Side-chain swaps in a minibinder against a YbaY family lipoprotein

The target is a YbaY family lipoprotein from Pseudomonadota, with the sequence: MAKIEGTVFYRERIALPPNAVVEIQLEDVSRADAMATVMATLTLNSENGPPYAFSIDYDPARIDSRMTYALRASIRVDDKLMFTTMDYTDPFSGNPVSVLVRRVPSNP

The starting design is a 93-residue minibinder: QHYSKKERERLRRKFMKTRKKNFKEFEKEVKKNGKGNAEEFAKKQVKNARWLKKLGMSAEDLKEMYLILKEYFKQFNLPFDKEIEKEWEKLIQ

Predicted starting complex, target first:
């Protein structure tokens, strides 16, 4: 097994309550016409604010250099989506990886 | 899928606004680092576009992203990779 280590952070000056839930997923996003394949999932219960440190284990034998992988992250409070990734994040661009999440508007 | 239908509706406009912000960040990166970072930025935008298509972004919204990206490369006299063009063309029709 190999590890991807990093942090999830946002730039907005917003404090979240201690019951915020951070979810991070390693996904194969290679096929434009298909759903992403989730290769690993981690859920963190935040007691502190960002940056939220994480370490995700994955099987390196499942990684193909011809494929495209992404880290996806979200932060929810009381099941409401507050922040999520809105930019592609390369899980293999370095160590540690910084995962930027952005504020989700309350209304469309 | 991580997002409900209602959540995807909340996200659509913000995704497009975020793309315009990314192009401002691209301008800063090109001025600092040059052509090599511009090619990586273009590859990243294809990956963003694939993801946004899965979230129900229309071909017209994706075409707008593409045209803005191409215009910025033209403004800064940067080459635009033919393989990246082919990938965008598949995404927008």

Every structure and binding outcome described here comes from prediction, not measurement.

Step 1 makes the swap N22->D in helix 1 of the starting design, our first baseline. The predicted effect is that binding gets weaker. A neutral amide becomes a negative carboxylate of similar size, but neither version can be placed reliably on the target, so no contact explains the loss. N22 stays.

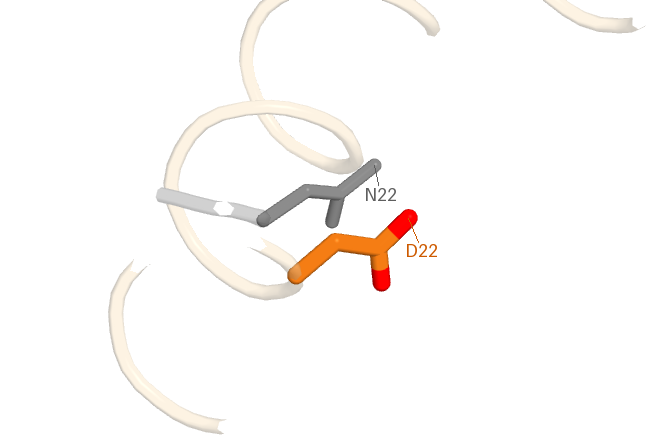
N22->D, with the old binder laid onto the new pose, the old side chain gray and the new one orange; target residues, blue in close-ups, are too distant to be drawn here. Throughout, dashed lines are the polar contacts of just the one model drawn; only those that persist from model to model count as bonds in the text.

In step 2, when K21->Y is introduced into the baseline, predicted binding declines. Helix 1 trades a flexible positive side chain for an aromatic ring. The binder's position is again uncertain before and after, leaving the cause open, and the swap is dropped.

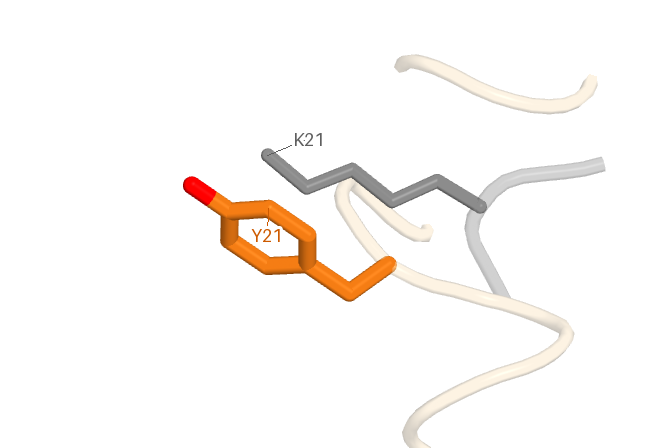
K21->Y, with the old binder laid onto the new pose and no target residue near enough to draw.

Step 3 pairs E25->W with W51->Y, and the computed verdict is a loss. Helix 1 exchanges an acid for a bulky ring, while helix 2 receives a smaller, more polar aromatic. Without a dependable model of either complex, there are no contacts to account for the result. Neither swap is kept.

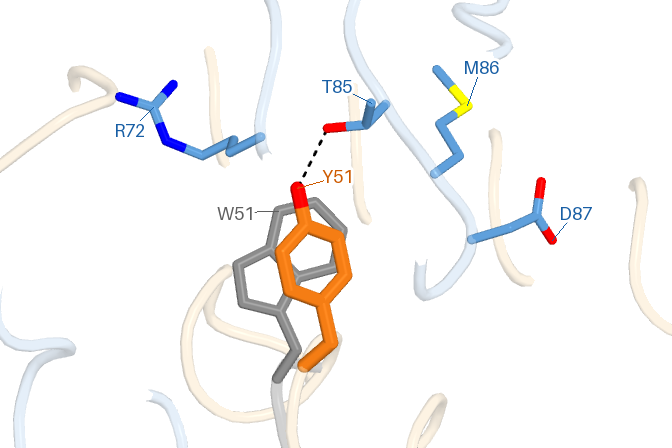
W51->Y with target residues R72, T85, M86 and D87.

In step 4, introducing L55->Q into the binder greatly increases its predicted affinity. The binder now has a well-defined position, with Q55 in helix 2 hydrogen bonding to target R72. Leucine offers arginine no polar partner, whereas the glutamine amide can accept a hydrogen bond, which plausibly helps seat the helix. This variant becomes the baseline.

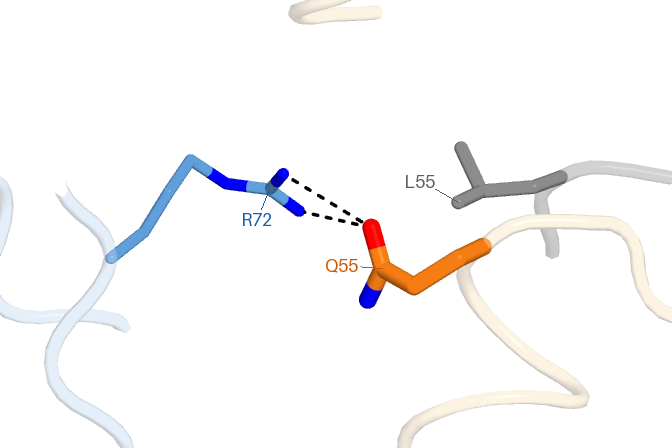
L55->Q with target residue R72.

Step 5 puts T18->K on the binder, and predicted binding is far down against the baseline. T18 in helix 1 rests against target R102; with lysine there, the complex is no longer well defined. A long positive side chain probably both crowds and repels that arginine. T18 is retained.

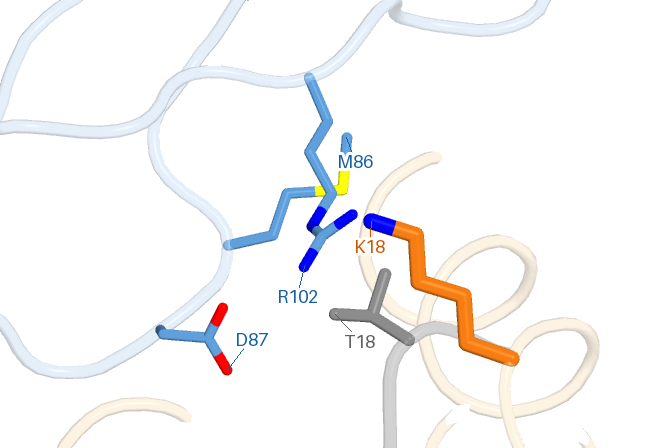
T18->K laid onto the earlier design's pose, with target residues M86, D87 and R102.

Step 6 combines T18->S and K54->F. The predicted effect is much weaker binding. Serine, lacking threonine's methyl group, loses the contact with target R102. In helix 2, F54 still lies against target V29 and A36, but a phenyl ring cannot make lysine's hydrogen bonds to the backbone of target R31 and A34. The whole binder shifts, and its Y3 leaves target R72, L81 and T84. New contacts, including a salt bridge from binder K47 to target D90, evidently do not compensate. Either swap could be responsible, and both are dropped.

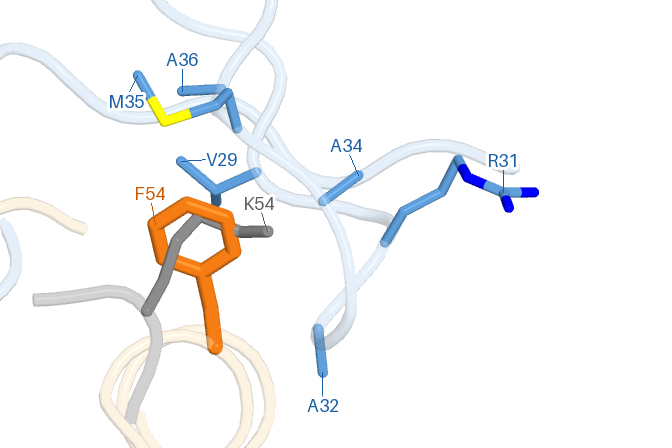
K54->F with target residues V29, R31, A32, A34, M35 and A36.

In step 7, when E7->R enters the baseline, modelled binding declines sharply. E7 in helix 1 forms a salt bridge with target R76 and sits against target L81, whereas the variant has no reliable placement. Reversing the charge presumably turns an attraction into repulsion between two arginines. E7 stays.

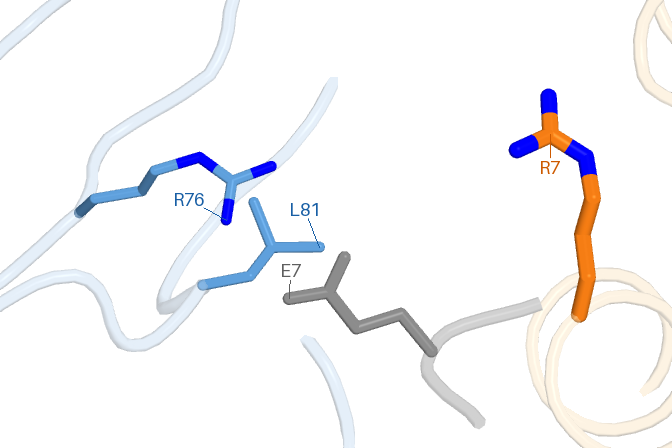
E7->R laid onto the earlier design's pose, with target residues R76 and L81.

Step 8 tests K14->E with R19->K, both in helix 1, and the predicted verdict is a loss. E14 touches target M86 and P105 as lysine did. K19 preserves both the salt bridge to target D87 and the hydrogen bond to the backbone of target M86. Binder H2 even gains a hydrogen bond to target E27, so the contacts do not explain the decline. The baseline stands.

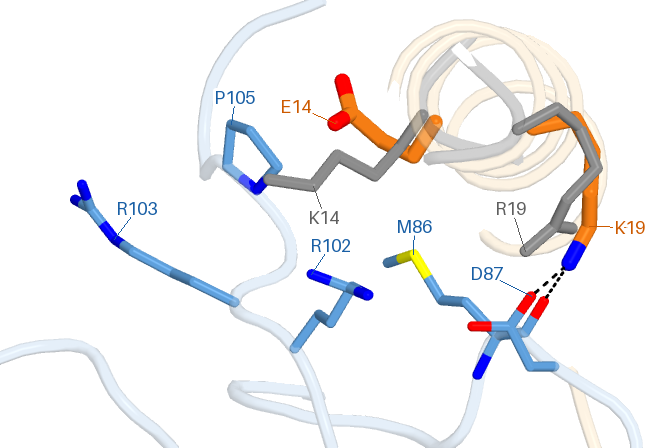
K14->E and R19->K with target residues M86, D87, R102, R103 and P105.

In step 9, introducing R13->K and L52->V increases the binder's predicted affinity. In helix 1, R13 hydrogen bonds to the backbone of target P108, which K13 only brushes. In helix 2, position 52 is at the edge of contact with target M86 either way. Elsewhere, binder Q1 meets target M35, binder R10 reaches target N107 while nearing the like-charged K80, and binder L11 leaves target T84. These mixed adjustments give no clear cause, and neither swap can take sole credit. Both join the baseline.

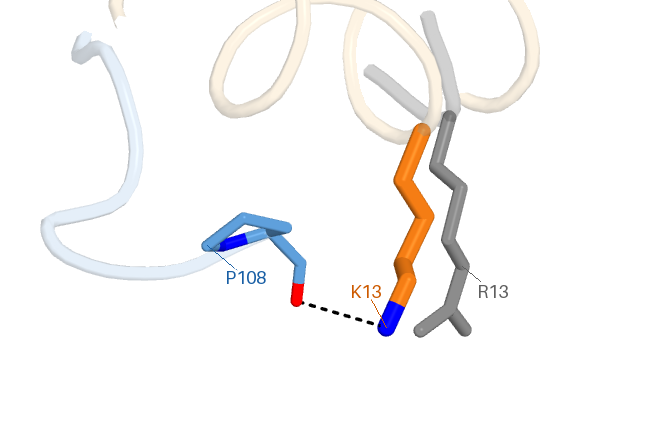
R13->K with target residue P108.

Step 10 places K44->Q and Q55->L on helix 2, and computed binding falls far below the baseline. Beforehand, K44 leans on target Y88 and Q55 hydrogen bonds to target R72; afterward, the binder cannot be positioned with confidence. Restoring leucine undoes step 4, making it the likelier cause, although K44->Q may contribute. Both swaps are discarded.

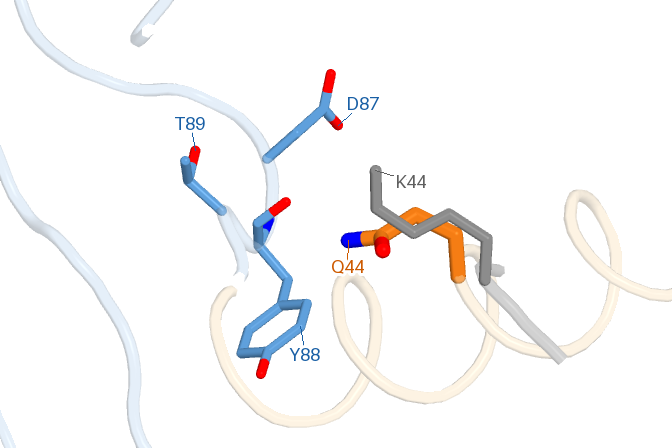
K44->Q laid onto the earlier design's pose, with target residues D87, Y88 and T89.

Step 11 makes the neighbouring swaps K54->W and Q55->D, whose computed effect is far weaker binding. The baseline's hydrogen bonds, from K54 to the backbone of target R31 and A34 and from Q55 to target R72, give way to an uncertain complex. Aspartate might seem a natural partner for arginine, but it is shorter than glutamine and may not reach. Alternatively, tryptophan may fit poorly against the target loop that receives lysine's amino group. Neither is carried forward.

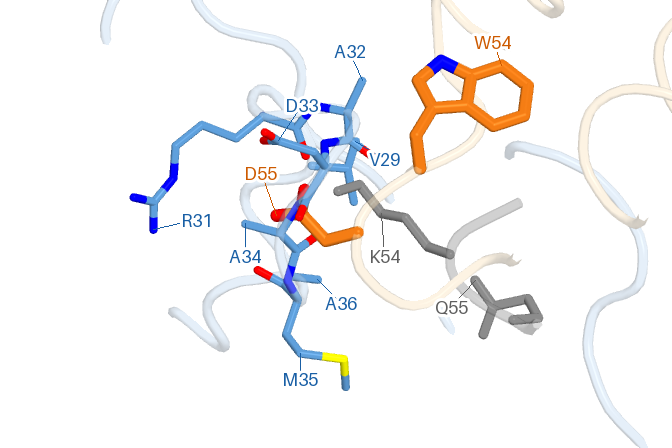
K54->W and Q55->D laid onto the earlier design's pose, with target V29 and R31 through A36.

In step 12, when E9->R and R10->K are introduced into helix 1, predicted binding holds about steady. R9 loses glutamate's contact with target P108. R10 hydrogen bonds to the backbone of target L81, P105 and S106 and lies along the target's C-terminal tail, which K10 merely grazes. New contacts from binder H2 to target E27 and from binder L11 to target T84 may offset these losses. With no clear advantage, the pair is left out.

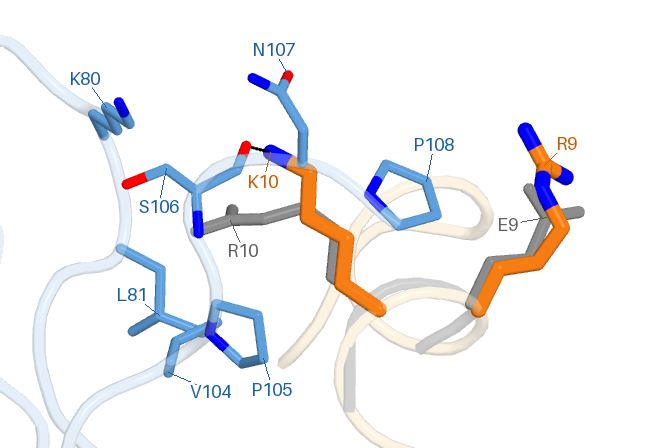
E9->R and R10->K with target K80, L81 and V104 through P108.

Step 13 joins K14->G to K21->E in helix 1, and the computed verdict is a gain. K14 lies against target M86, R102 and P105 and hydrogen bonds to the backbone of target R103; glycine keeps only faint contact with M86 and P105. K21 holds a positive charge near target R102, whereas E21 just touches that arginine. Removing two lysines from around R102 plausibly relieves enough repulsion to outweigh the lost contacts, though their shares cannot be separated. Both swaps enter the baseline.

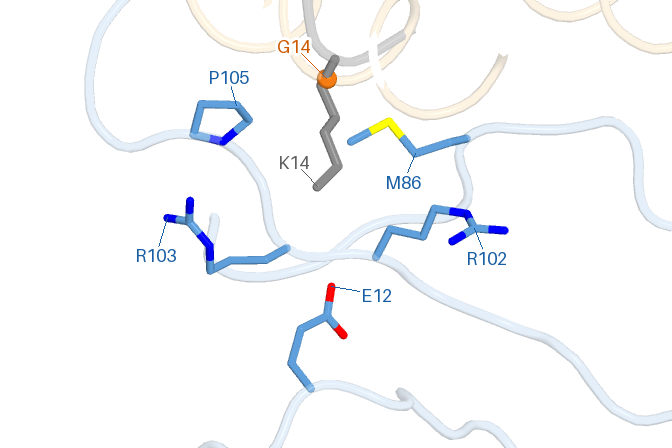
K14->G with target residues E12, M86, R102, R103 and P105.

In step 14, introducing Q1->I and R10->A decreases predicted affinity. The binder's first residue moves from target M35 to target Q25 and R72, while binder H2 loses its hydrogen bond to Q25, and both H2 and binder Y3 lose their packing against R72. A10 makes none of arginine's hydrogen bonds and scarcely reaches target V104 and P105. Either the disturbed N-terminal loop or the looser hold on the target's tail could account for the result. The baseline is unchanged.

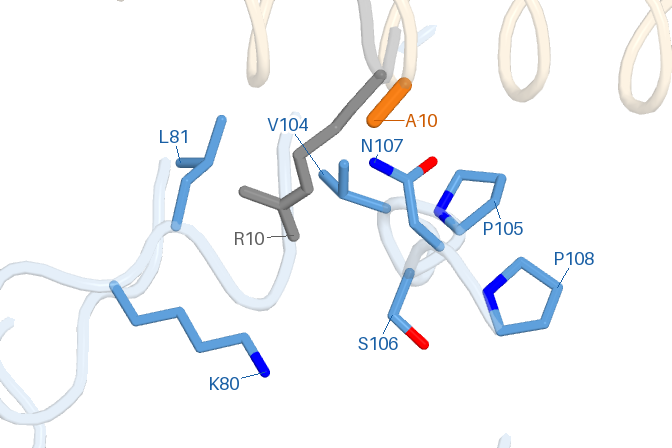
R10->A with target K80, L81 and V104 through P108.

Step 15 puts R10->S and K54->M on the binder, and expected binding is down against the baseline. S10 hydrogen bonds to target N107 and the P105 backbone but lacks arginine's broad packing. M54 nestles against target V29, A32 and A36, yet has no side-chain donor for the backbone of that loop. Binder E21 gains a salt bridge to target R102, while binder E25 loses one to target R11. As in step 6, nonpolar contact at position 54 may be a poor substitute for hydrogen bonds, but the second swap clouds the comparison. Both are dropped.

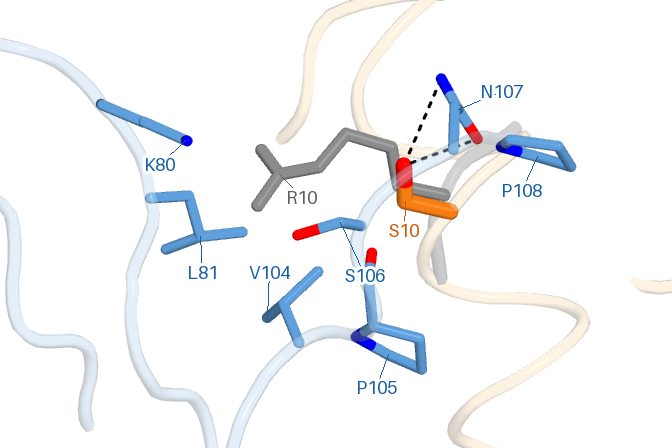
R10->S with target K80, L81 and V104 through P108.

Step 16 makes K13->I and F15->L in helix 1, and binding is predicted to be neither stronger nor weaker. I13 keeps lysine's packing against target P105 and P108 without its hydrogen bonds to the backbone of target N107 and P108. L15 covers target M86 as phenylalanine did. Binder Q55 loses its hydrogen bond to target R72, but binder H2 gains one, and binder W51 bonds to target E27. Preserved packing and redistributed hydrogen bonds may explain the even result. The baseline keeps K13 and F15.

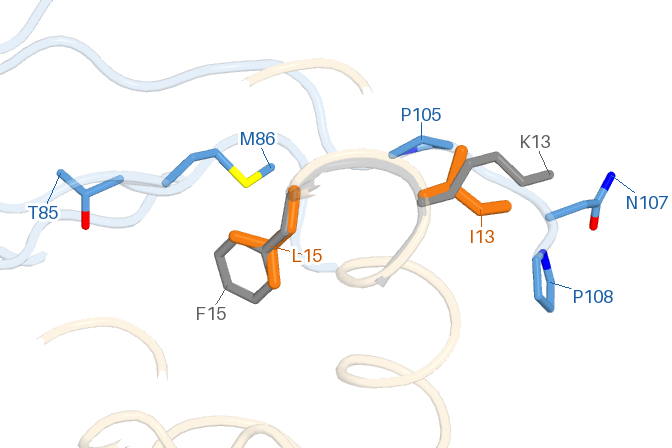
K13->I and F15->L with target residues T85, M86, P105, N107 and P108.

In step 17, when L11->F and V52->F are introduced, modelled binding declines. L11 in helix 1 fits among target L81, M86 and V104, whereas F11 meets T84 and M86. F52 makes no lasting contact with the target. Binder N48 also loses target D87, and binder E25 its salt bridge to target R11, suggesting that the added bulk disturbs how the helices sit. Neither swap is kept.

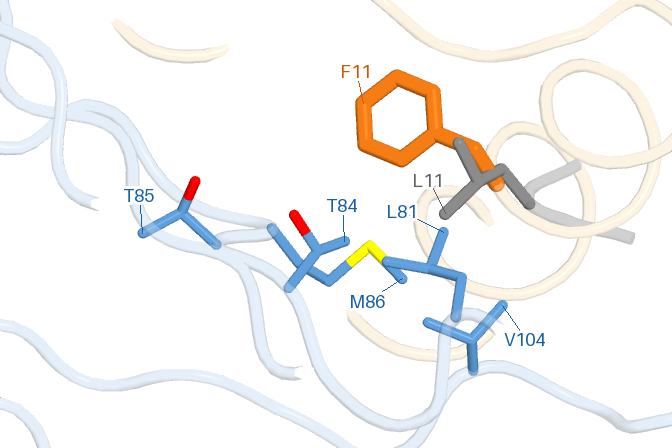
L11->F with target residues L81, T84, T85, M86 and V104.

Step 18 tests G14->L alone, and the predicted verdict is a loss. Leucine adds packing against target M86, V104 and P105, and binder E21 forms a salt bridge with target R102. However, binder E9 loses target P108, and binder R10 loses both its packing against target V104 and its hydrogen bond to the backbone of target L81. A large side chain here seems to gain contacts at its neighbours' expense. G14 stays.

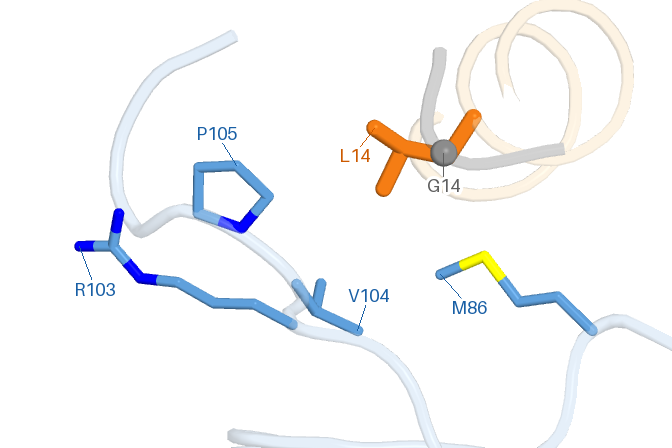
G14->L with target residues M86, R103, V104 and P105.

In step 19, introducing K47->M into helix 2 leaves predicted affinity essentially unchanged. Both side chains rest on target Y88, suggesting that the ring needs a flexible nonpolar stretch more than a charge. The salt bridge from binder E21 to target R102 appears again without evident benefit. K47 is retained.

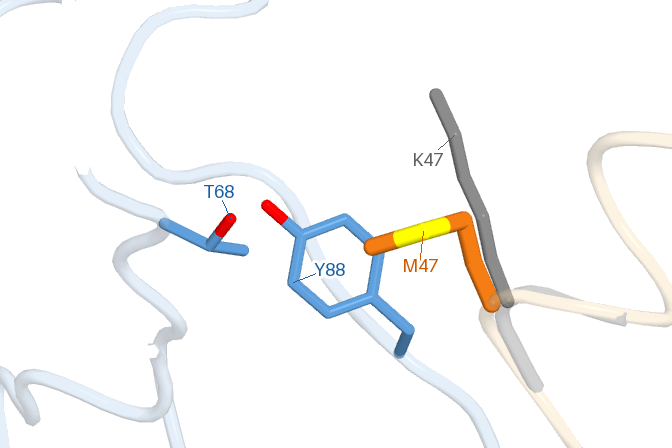
K47->M with target residues T68 and Y88.

The best design overall is the baseline from step 13, carrying R13->K, K14->G, K21->E, L52->V and L55->Q. Its interface is confidently modelled, and it is predicted to bind far better than the start.

Its sequence is: QHYSKKERERLRKGFMKTRKENFKEFEKEVKKNGKGNAEEFAKKQVKNARWVKKQGMSAEDLKEMYLILKEYFKQFNLPFDKEIEKEWEKLIQ

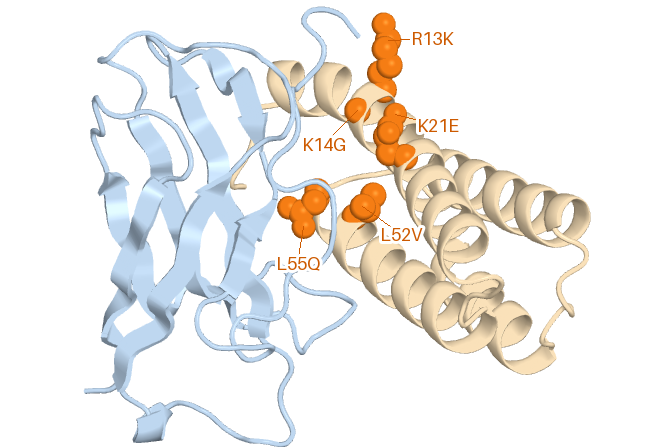
The final complex, with the target pale blue, the binder pale orange and the side chains that differ from the start as orange spheres.

On helix 2, the predictions favor glutamine over leucine at position 55, facing target R72, and this is the one gain traced to a single swap. They also appear to favor lysine at 54, bonding to the backbone of target R31 and A34, although its replacements come only in pairs. Binder N48 and W51 cover the region around target D87 and Y88, while position 47 accepts lysine or methionine.

On helix 1, they favor glutamate at 7 against target R76 and threonine at 18 against target M86 and R102. Paired swaps suggest a long positive side chain at 10 along the target's tail and leucine at 11 among target L81, M86 and V104. Binder R19 and N22 supply polar partners for target D87, and Y3 in the binder's opening loop bonds to target R72 and T84. Positions 13 and 15 tolerate isoleucine and leucine, which preserve their packing.

Finally, the predictions favor glycine at binder position 14 together with glutamate at 21. They weigh against positive charges facing target R76 or R102, against nonpolar replacements at binder positions 54 and 55, and against extra bulk at 14 or at 11 and 52 together, where it appears to cost contacts elsewhere in the interface.